The surface this nanobody covered, on a bacterial glutaredoxin domain-containing protein, combined several short strands, rich in aromatic and aliphatic side chains, with a helix and the tail that ends the chain. All structures and binding outcomes here were computed, and none was measured.

The target sequence: MLAGINEIYAAKSKKTVYIDLRKEKLDSETMKKFILGPTGNLRAPTIRIGKKLMVGFNEESYKKVFRL

The starting nanobody: QVQLQESGGGLVQAGGSLRLSCAASGTDLSLYVMGWYRQAPGKERELVASIDPFGITEYADSVKGRFTISRDNAKNTVYLQMNSLKPEDTAVYYCAVKPVFYRGGYSDTIYWGQGTQVTVSS

Co-folded model of the target and the binder:
Amino acid sequence: MLAGINEIYAAKSKKTVYIDLRKEKLDSETMKKFILGPTGNLRAPTIRIGKKLMVGFNEESYKKVFRL
Amino acid sequence: QVQLQESGGGLVQAGGSLRLSCAASGTDLSLYVMGWYRQAPGKERELVASIDPFGITEYADSVKGRFTISRDNAKNTVYLQMNSLKPEDTAVYYCAVKPVFYRGGYSDTIYWGQGTQVTVSS
């Protein structure tokens, strides 16, 4: 599901992570903790904008991270 | 240390246009939400427009359809195109930037420019 993605922005609880896949490989612990749900699918909600993926941002966490 | 420099303010007649620029130095702003606030005399500073690293924008209701925010990451600069200006838009306009990430979490620190005066005469 990550084919063609250059960057991942992920939120879980009160933590956020940013991964630049052009500069580093995504380790399995980060994938399991922040990106995948219990079934091994991408955590909801998932939004793709071009080559950027946003995972697990609800309205509150989105506002805290991406709004002034 | 982030340093912000606004330009493009001035005096303009109602119905006119201005383009504000905010150039940053000291850091790459590609992972920042960037925007503009304004403050008229005797009023609280208010958000005018913002743009995030995805290019998603937000506007105050009072400026929707008249103002357009954009960013140029290669120039480390954010712009505010202000069309159909009204006397009510008269204010000091401040560039504001906030990093998207800070120490593994989110940041609540906003870095501010010095402000640029926009005056709209009738």

Numbering runs sequentially along each chain, without an antibody scheme. At the start, the binder's CDR3 loop lay against the target's strand at Thr16 to Tyr18, CDR2 reached Phe66 and its neighbors, and residues from CDR1, CDR2 and the framework surrounded the target's terminal Leu68. Each candidate was built on the working design, the best so far, and compared with it.

The first candidate was Asp52Phe in CDR2, where the aspartate hydrogen-bonded to the target's Tyr62 and rested against Phe66. The mutation was predicted to disfavor binding, and no reliable pose emerged. Phenylalanine cannot supply that hydrogen bond, and its ring may have been too large for the space.

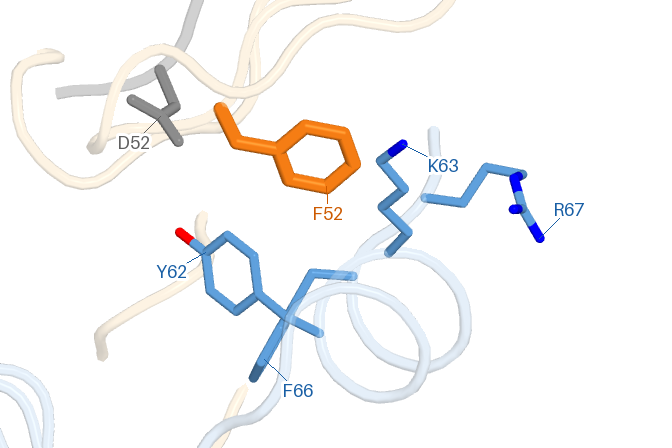
Asp52Phe beside the target's Tyr62, Phe66 and Arg67, with the old side chain gray, the new one orange and target residues blue. These views use one predicted model apiece and draw its polar contacts as dashes; the text counts only contacts that most of the models share.

Leu31Phe + Phe54Asp changed two hydrophobic contacts. Leu31 in CDR1 touched the target's Tyr9 and Tyr18, while Phe54 in CDR2 lay against Tyr9, Ile49, Lys52, Met54 and Phe66. The pair came out as probably looser than the working design, with no dependable placement. A charge on that largely greasy patch could be costly, but the two effects could not be separated.

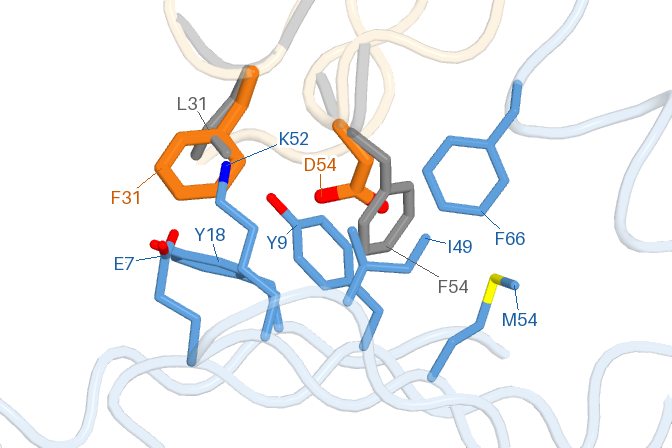
Leu31Phe + Phe54Asp laid onto the earlier pose, near the target's Tyr9, Tyr18, Ile49, Met54 and Phe66.

Gly35Phe added a ring at a CDR1 position that only grazed the target's Leu68. It produced much weaker predicted binding and left the complex uncertain. The absence of a side chain here may have been what made room for Leu68.

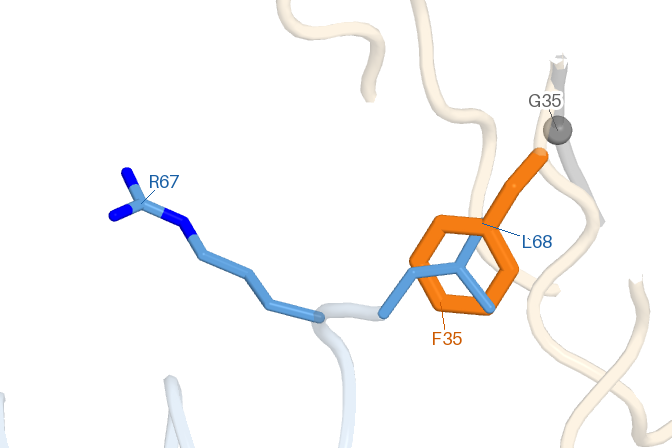
Gly35Phe laid onto the earlier pose, beside the target's Arg67 and Leu68.

Val100Tyr altered a CDR3 residue that touched the target's Val65 and Phe66. For this binder, it was predicted to help binding, and it entered the working design. The tyrosine kept both contacts, reached Tyr9, Thr16, Val17, Tyr18 and Phe57, and hydrogen-bonded to the backbone of Ala10 and Val17. It seemed to fill a pocket that valine had left partly empty. Next door, the binder's Phe101 lost contact with Val17 and Tyr18 but gained a backbone hydrogen bond to Thr16.

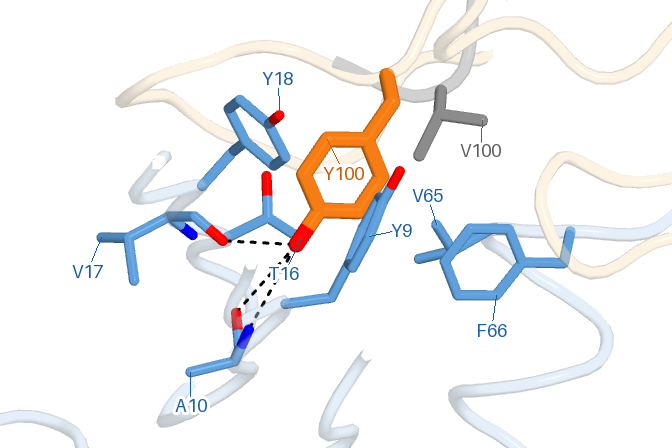
Val100Tyr among the target's Tyr9, Ala10, Thr16, Val17, Tyr18, Val65 and Phe66.

Tyr100Asn put a small amide in place of that ring, which spanned the target from Tyr9 to Phe66. Compared with the working design, it gave looser computed binding. Asparagine touched only Tyr18, and a new salt bridge between the binder's Arg103 and the target's Glu24 apparently could not make up for the emptied pocket.

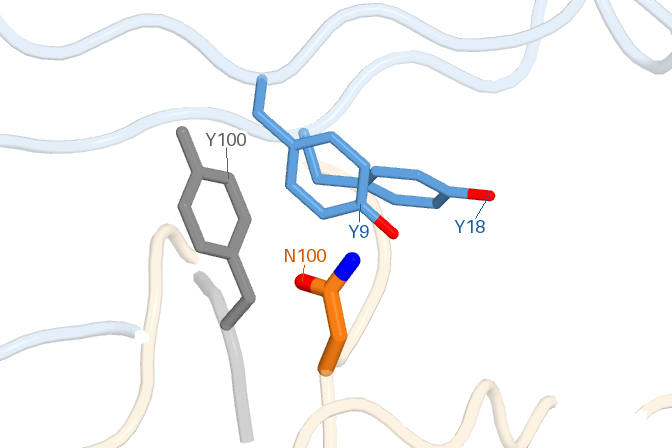
Tyr100Asn near the target's Tyr9 and Tyr18, with the old binder laid onto the new pose.

Tyr100Ala + Tyr106Leu replaced both the pocket tyrosine and a second CDR3 tyrosine, which touched the target's Lys14, Thr16, Ser61, Lys64 and Val65 and shared a backbone hydrogen bond with Lys14. Per the model, the pair probably impaired recognition. No trustworthy pose resulted. Lost aromatic packing was a plausible cause, though each mutation's share was unknown.

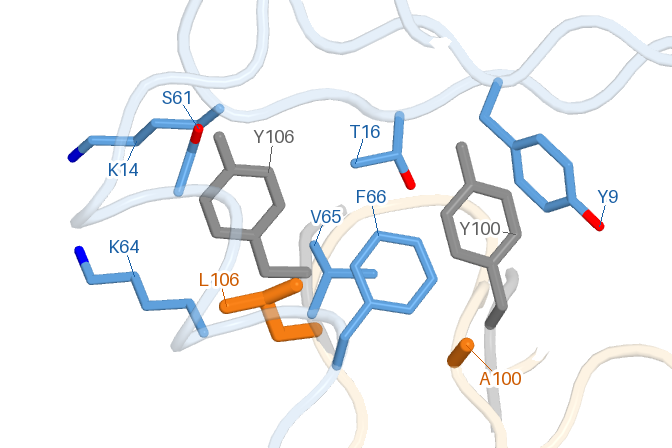
Tyr100Ala + Tyr106Leu with the target's Tyr9, Lys14, Thr16, Lys64, Val65 and Phe66.

Asp52Tyr returned to the aspartate bonded to the target's Tyr62 and touching Phe66. This mutation strongly disfavored binding in the prediction, and the binder could not be placed with confidence. A hydroxyl did not rescue the ring, suggesting that the site needed aspartate's short reach or its charge.

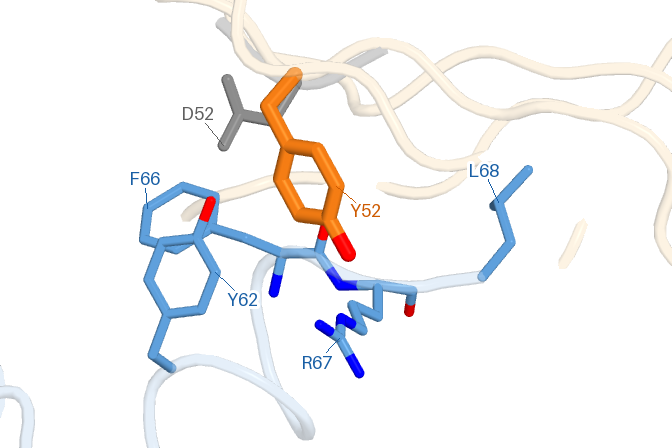
Asp52Tyr laid onto the earlier pose, near the target's Tyr62, Phe66 and Arg67.

Ser50Phe enlarged a CDR2 residue that rested against the target's Leu68. It was flagged as probably far looser than the working design, without a settled pose. Leucine usually welcomes a hydrophobic neighbor, but this space may already have been full.

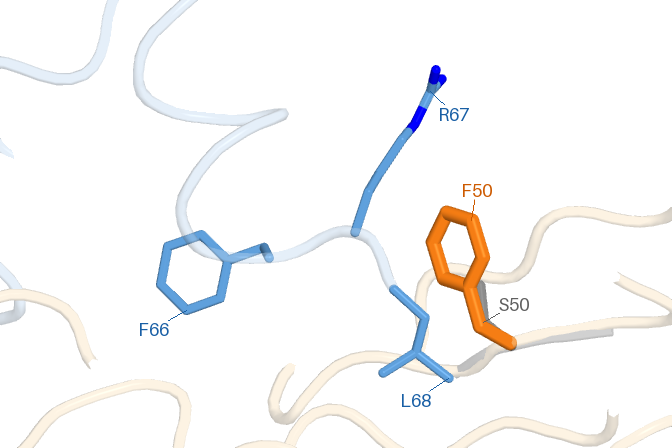
Ser50Phe laid onto the earlier pose, beside the target's Phe66, Arg67 and Leu68.

Tyr100Met offered a flexible, nonpolar chain to the target pocket lined by Tyr9, Val17, Phe57 and Phe66, where tyrosine packed and hydrogen-bonded. The computed result was much weaker binding, with no reliable complex. Hydrophobicity alone seemed insufficient, as methionine has neither the flat ring nor the hydroxyl.

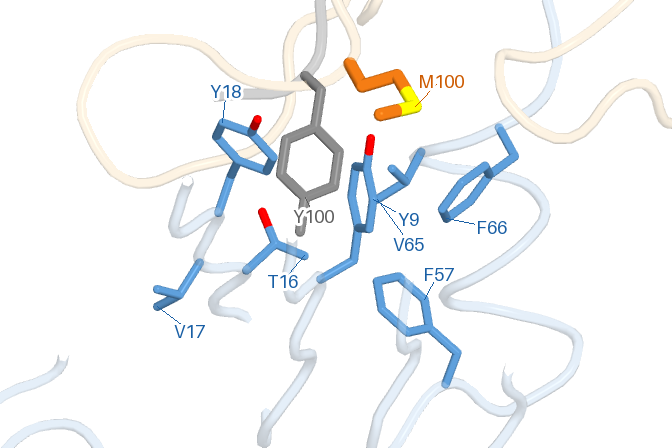
Tyr100Met among the target's Tyr9, Val17, Tyr18, Phe57, Val65 and Phe66.

Arg103Leu changed a CDR3 residue that just brushed the target's Thr16. It was expected to hinder binding. The leucine formed a backbone-to-backbone hydrogen bond with Thr16, so the contacts did not explain the decline.

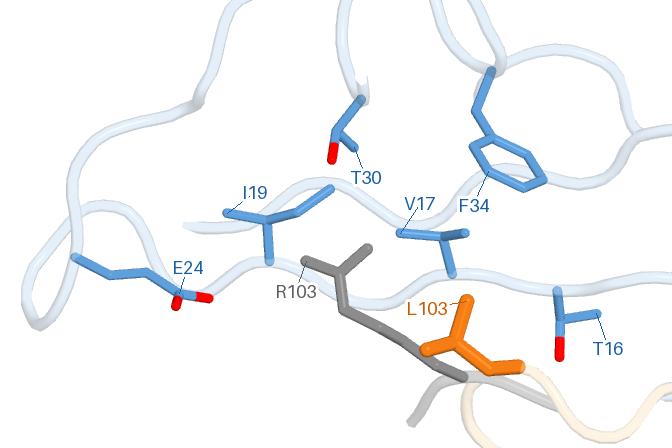
Arg103Leu near the target's Thr16, Val17, Ile19 and Glu24.

Tyr102Arg + Gly105Glu introduced two charges into CDR3. Tyr102 had leaned on the target's Tyr18, and Gly105 had only skimmed Lys14 and Lys15. Against the working design, the pair produced much tighter predicted binding, and both mutations were carried forward. Arg102 still touched Tyr18 and added a backbone-to-backbone hydrogen bond to it, while Glu105 settled against Lys14. The binder's Arg103 also met Val17, and its Ile110 reached Leu68. Better pairing with the target's strand and an acid near its lysines may both have helped, but neither mutation was tested alone.

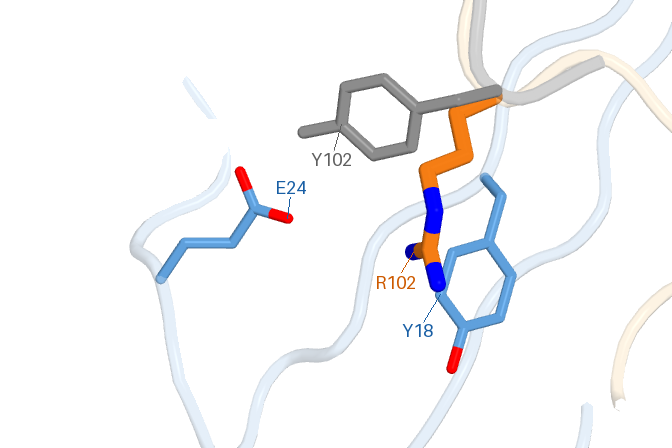
Tyr102Arg, one mutation of the pair, with the target's Tyr18 and Glu24.

Ser50Arg placed a long, charged chain where serine touched the target's Leu68. According to the model, it probably impaired recognition. The arginine packed against Arg67 and Leu68 and hydrogen-bonded to the backbone of Phe66, but it brought its positive charge close to Arg67, and the binder's Ile110 lost Leu68. As with phenylalanine, bulk was a likely problem, here perhaps compounded by repulsion.

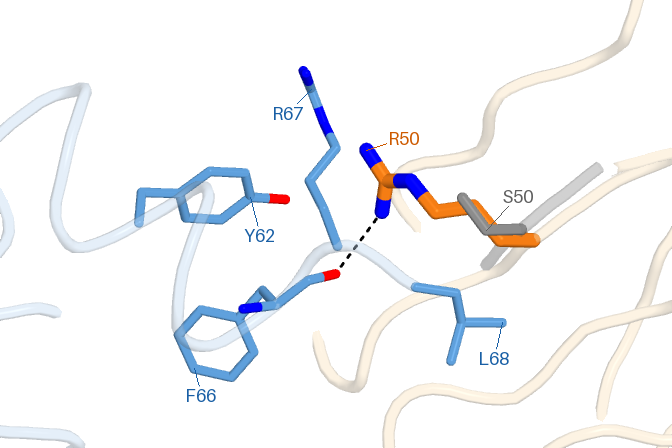
Ser50Arg near the target's Tyr62, Phe66, Arg67 and Leu68.

Tyr106Arg replaced the ring lying across the target's Lys14, Lys15, Thr16, Lys64 and Val65. It was computed to disfavor binding sharply. The backbone hydrogen bond to Lys14 survived, but packing shrank to Lys64 alone, with like charges close together. A neutral ring could lie along the lysines' carbon chains, whereas arginine was probably repelled by their tips.

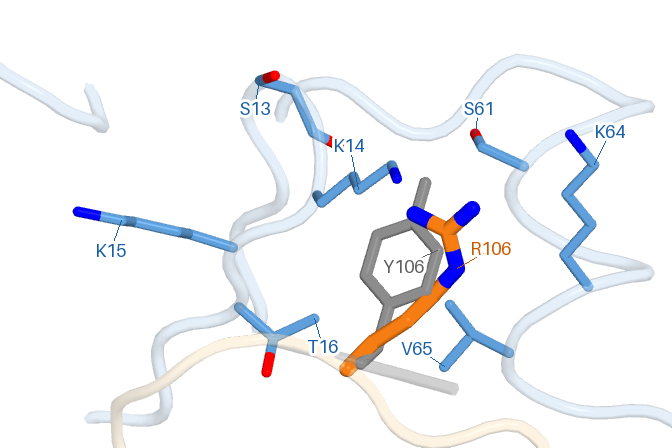
Tyr106Arg among the target's Lys14, Lys15, Thr16, Lys64 and Val65.

Leu31Trp enlarged the CDR1 residue touching the target's Tyr9 and Tyr18. The model marked it as probably far looser than the working design. Tryptophan touched the same two tyrosines, while the binder's Tyr106 lost Lys15 and its Ile110 lost Leu68. The bigger ring may have nudged the binder out of position, though these small changes hardly explained so large a drop.

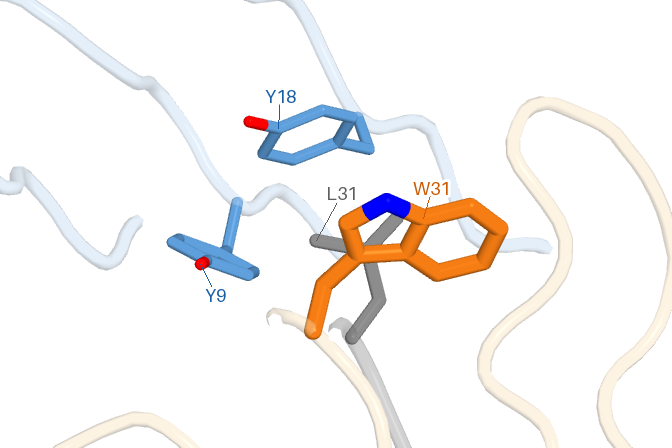
Leu31Trp against the target's Tyr9 and Tyr18.

Leu31Phe + Phe54Trp enlarged that same leucine along with the ring covering the target's Tyr9, Ile49, Lys52, Met54 and Phe66. Together they yielded much weaker predicted binding. Trp54 kept all of those partners without adding any, and Phe31 held Tyr18 but lost Tyr9. Crowding around Tyr9 was possible, but neither mutation could be blamed individually.

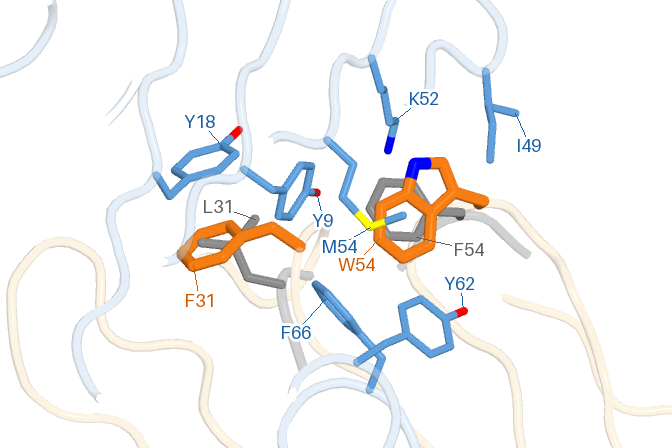
Leu31Phe + Phe54Trp with the target's Tyr9, Tyr18, Ile49, Lys52, Met54 and Phe66.

Phe101Glu changed a CDR3 residue whose remaining contact was a backbone hydrogen bond to the target's Thr16. It was predicted to help binding and joined the working design. Glutamate kept that bond and added nothing, so the contacts left the gain unexplained. Possibly an acid suited this lysine-rich region better than a ring with nothing to pack against.

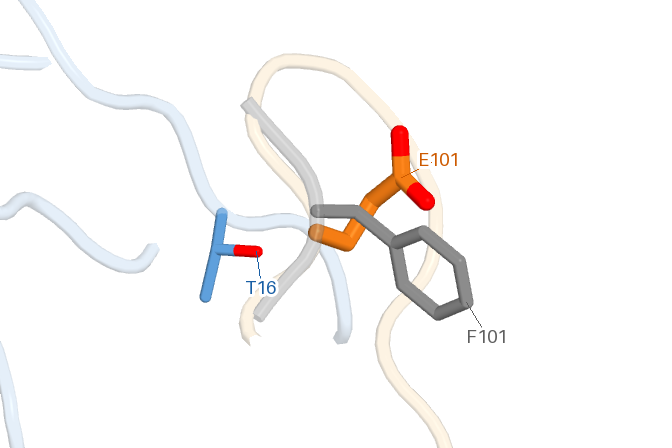
Phe101Glu beside the target's Thr16.

Asp52Lys reversed the charge of the residue hydrogen-bonded to the target's Tyr62. Relative to the working design, it produced far looser computed binding and no credible pose. Like both aromatic replacements, lysine was larger and lacked the carboxylate, which pointed to a need for a compact hydrogen-bond acceptor.

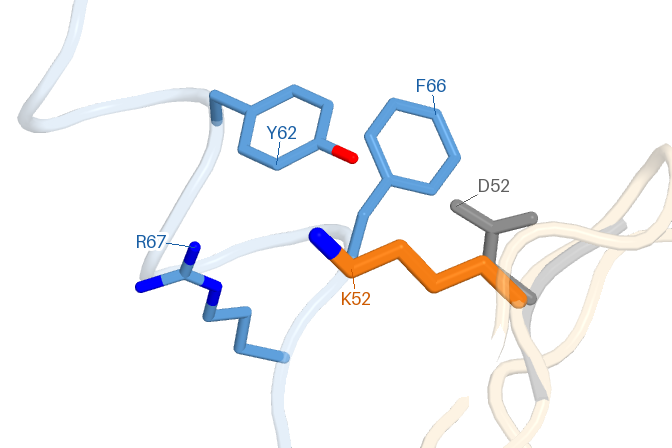
Asp52Lys laid onto the earlier pose, near the target's Tyr62, Phe66 and Arg67.

The best design overall carried Val100Tyr + Phe101Glu + Tyr102Arg + Gly105Glu, all in CDR3. It was predicted to bind far better than the starting nanobody, with a confidently modelled interface.

Its sequence: QVQLQESGGGLVQAGGSLRLSCAASGTDLSLYVMGWYRQAPGKERELVASIDPFGITEYADSVKGRFTISRDNAKNTVYLQMNSLKPEDTAVYYCAVKPYERRGEYSDTIYWGQGTQVTVSS

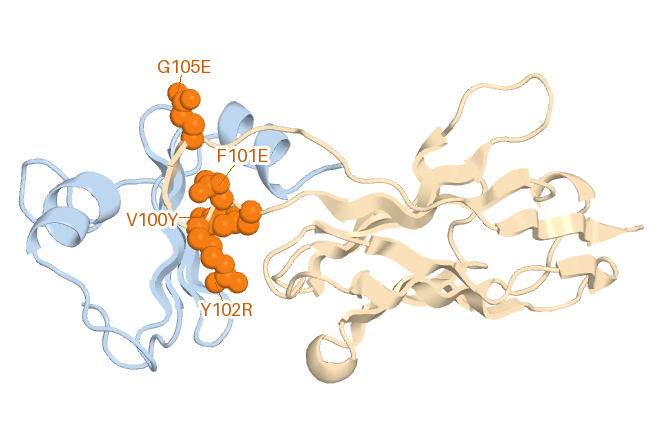
The final complex, with the target pale blue, the binder pale orange and the side chains that differ from the start as orange spheres.

For this target, the predictions favor a tyrosine at binder position 100, filling the pocket between the target's Tyr9, Val17, Phe57 and Phe66 and hydrogen-bonding to its backbone. They favor a CDR3 that pairs with the target's backbone at Lys14, Thr16 and Tyr18, with a neutral ring at 106 lying between the target's lysines. Along that loop they prefer glutamate at 101, arginine kept at 103, and Arg102 with Glu105 as a pair.

Elsewhere on the binder, the predictions favor aspartate at 52 facing the target's Tyr62, leucine at 31 against its two tyrosines, and small residues at 35 and 50 around its Leu68. Phe54 on the hydrophobic patch looks worth keeping, though it was only changed together with position 31. They argue against extra bulk at 31, 35, 50 or 52, against giving up the tyrosine at 100, and against bringing arginine up to the target's Lys64 or Arg67.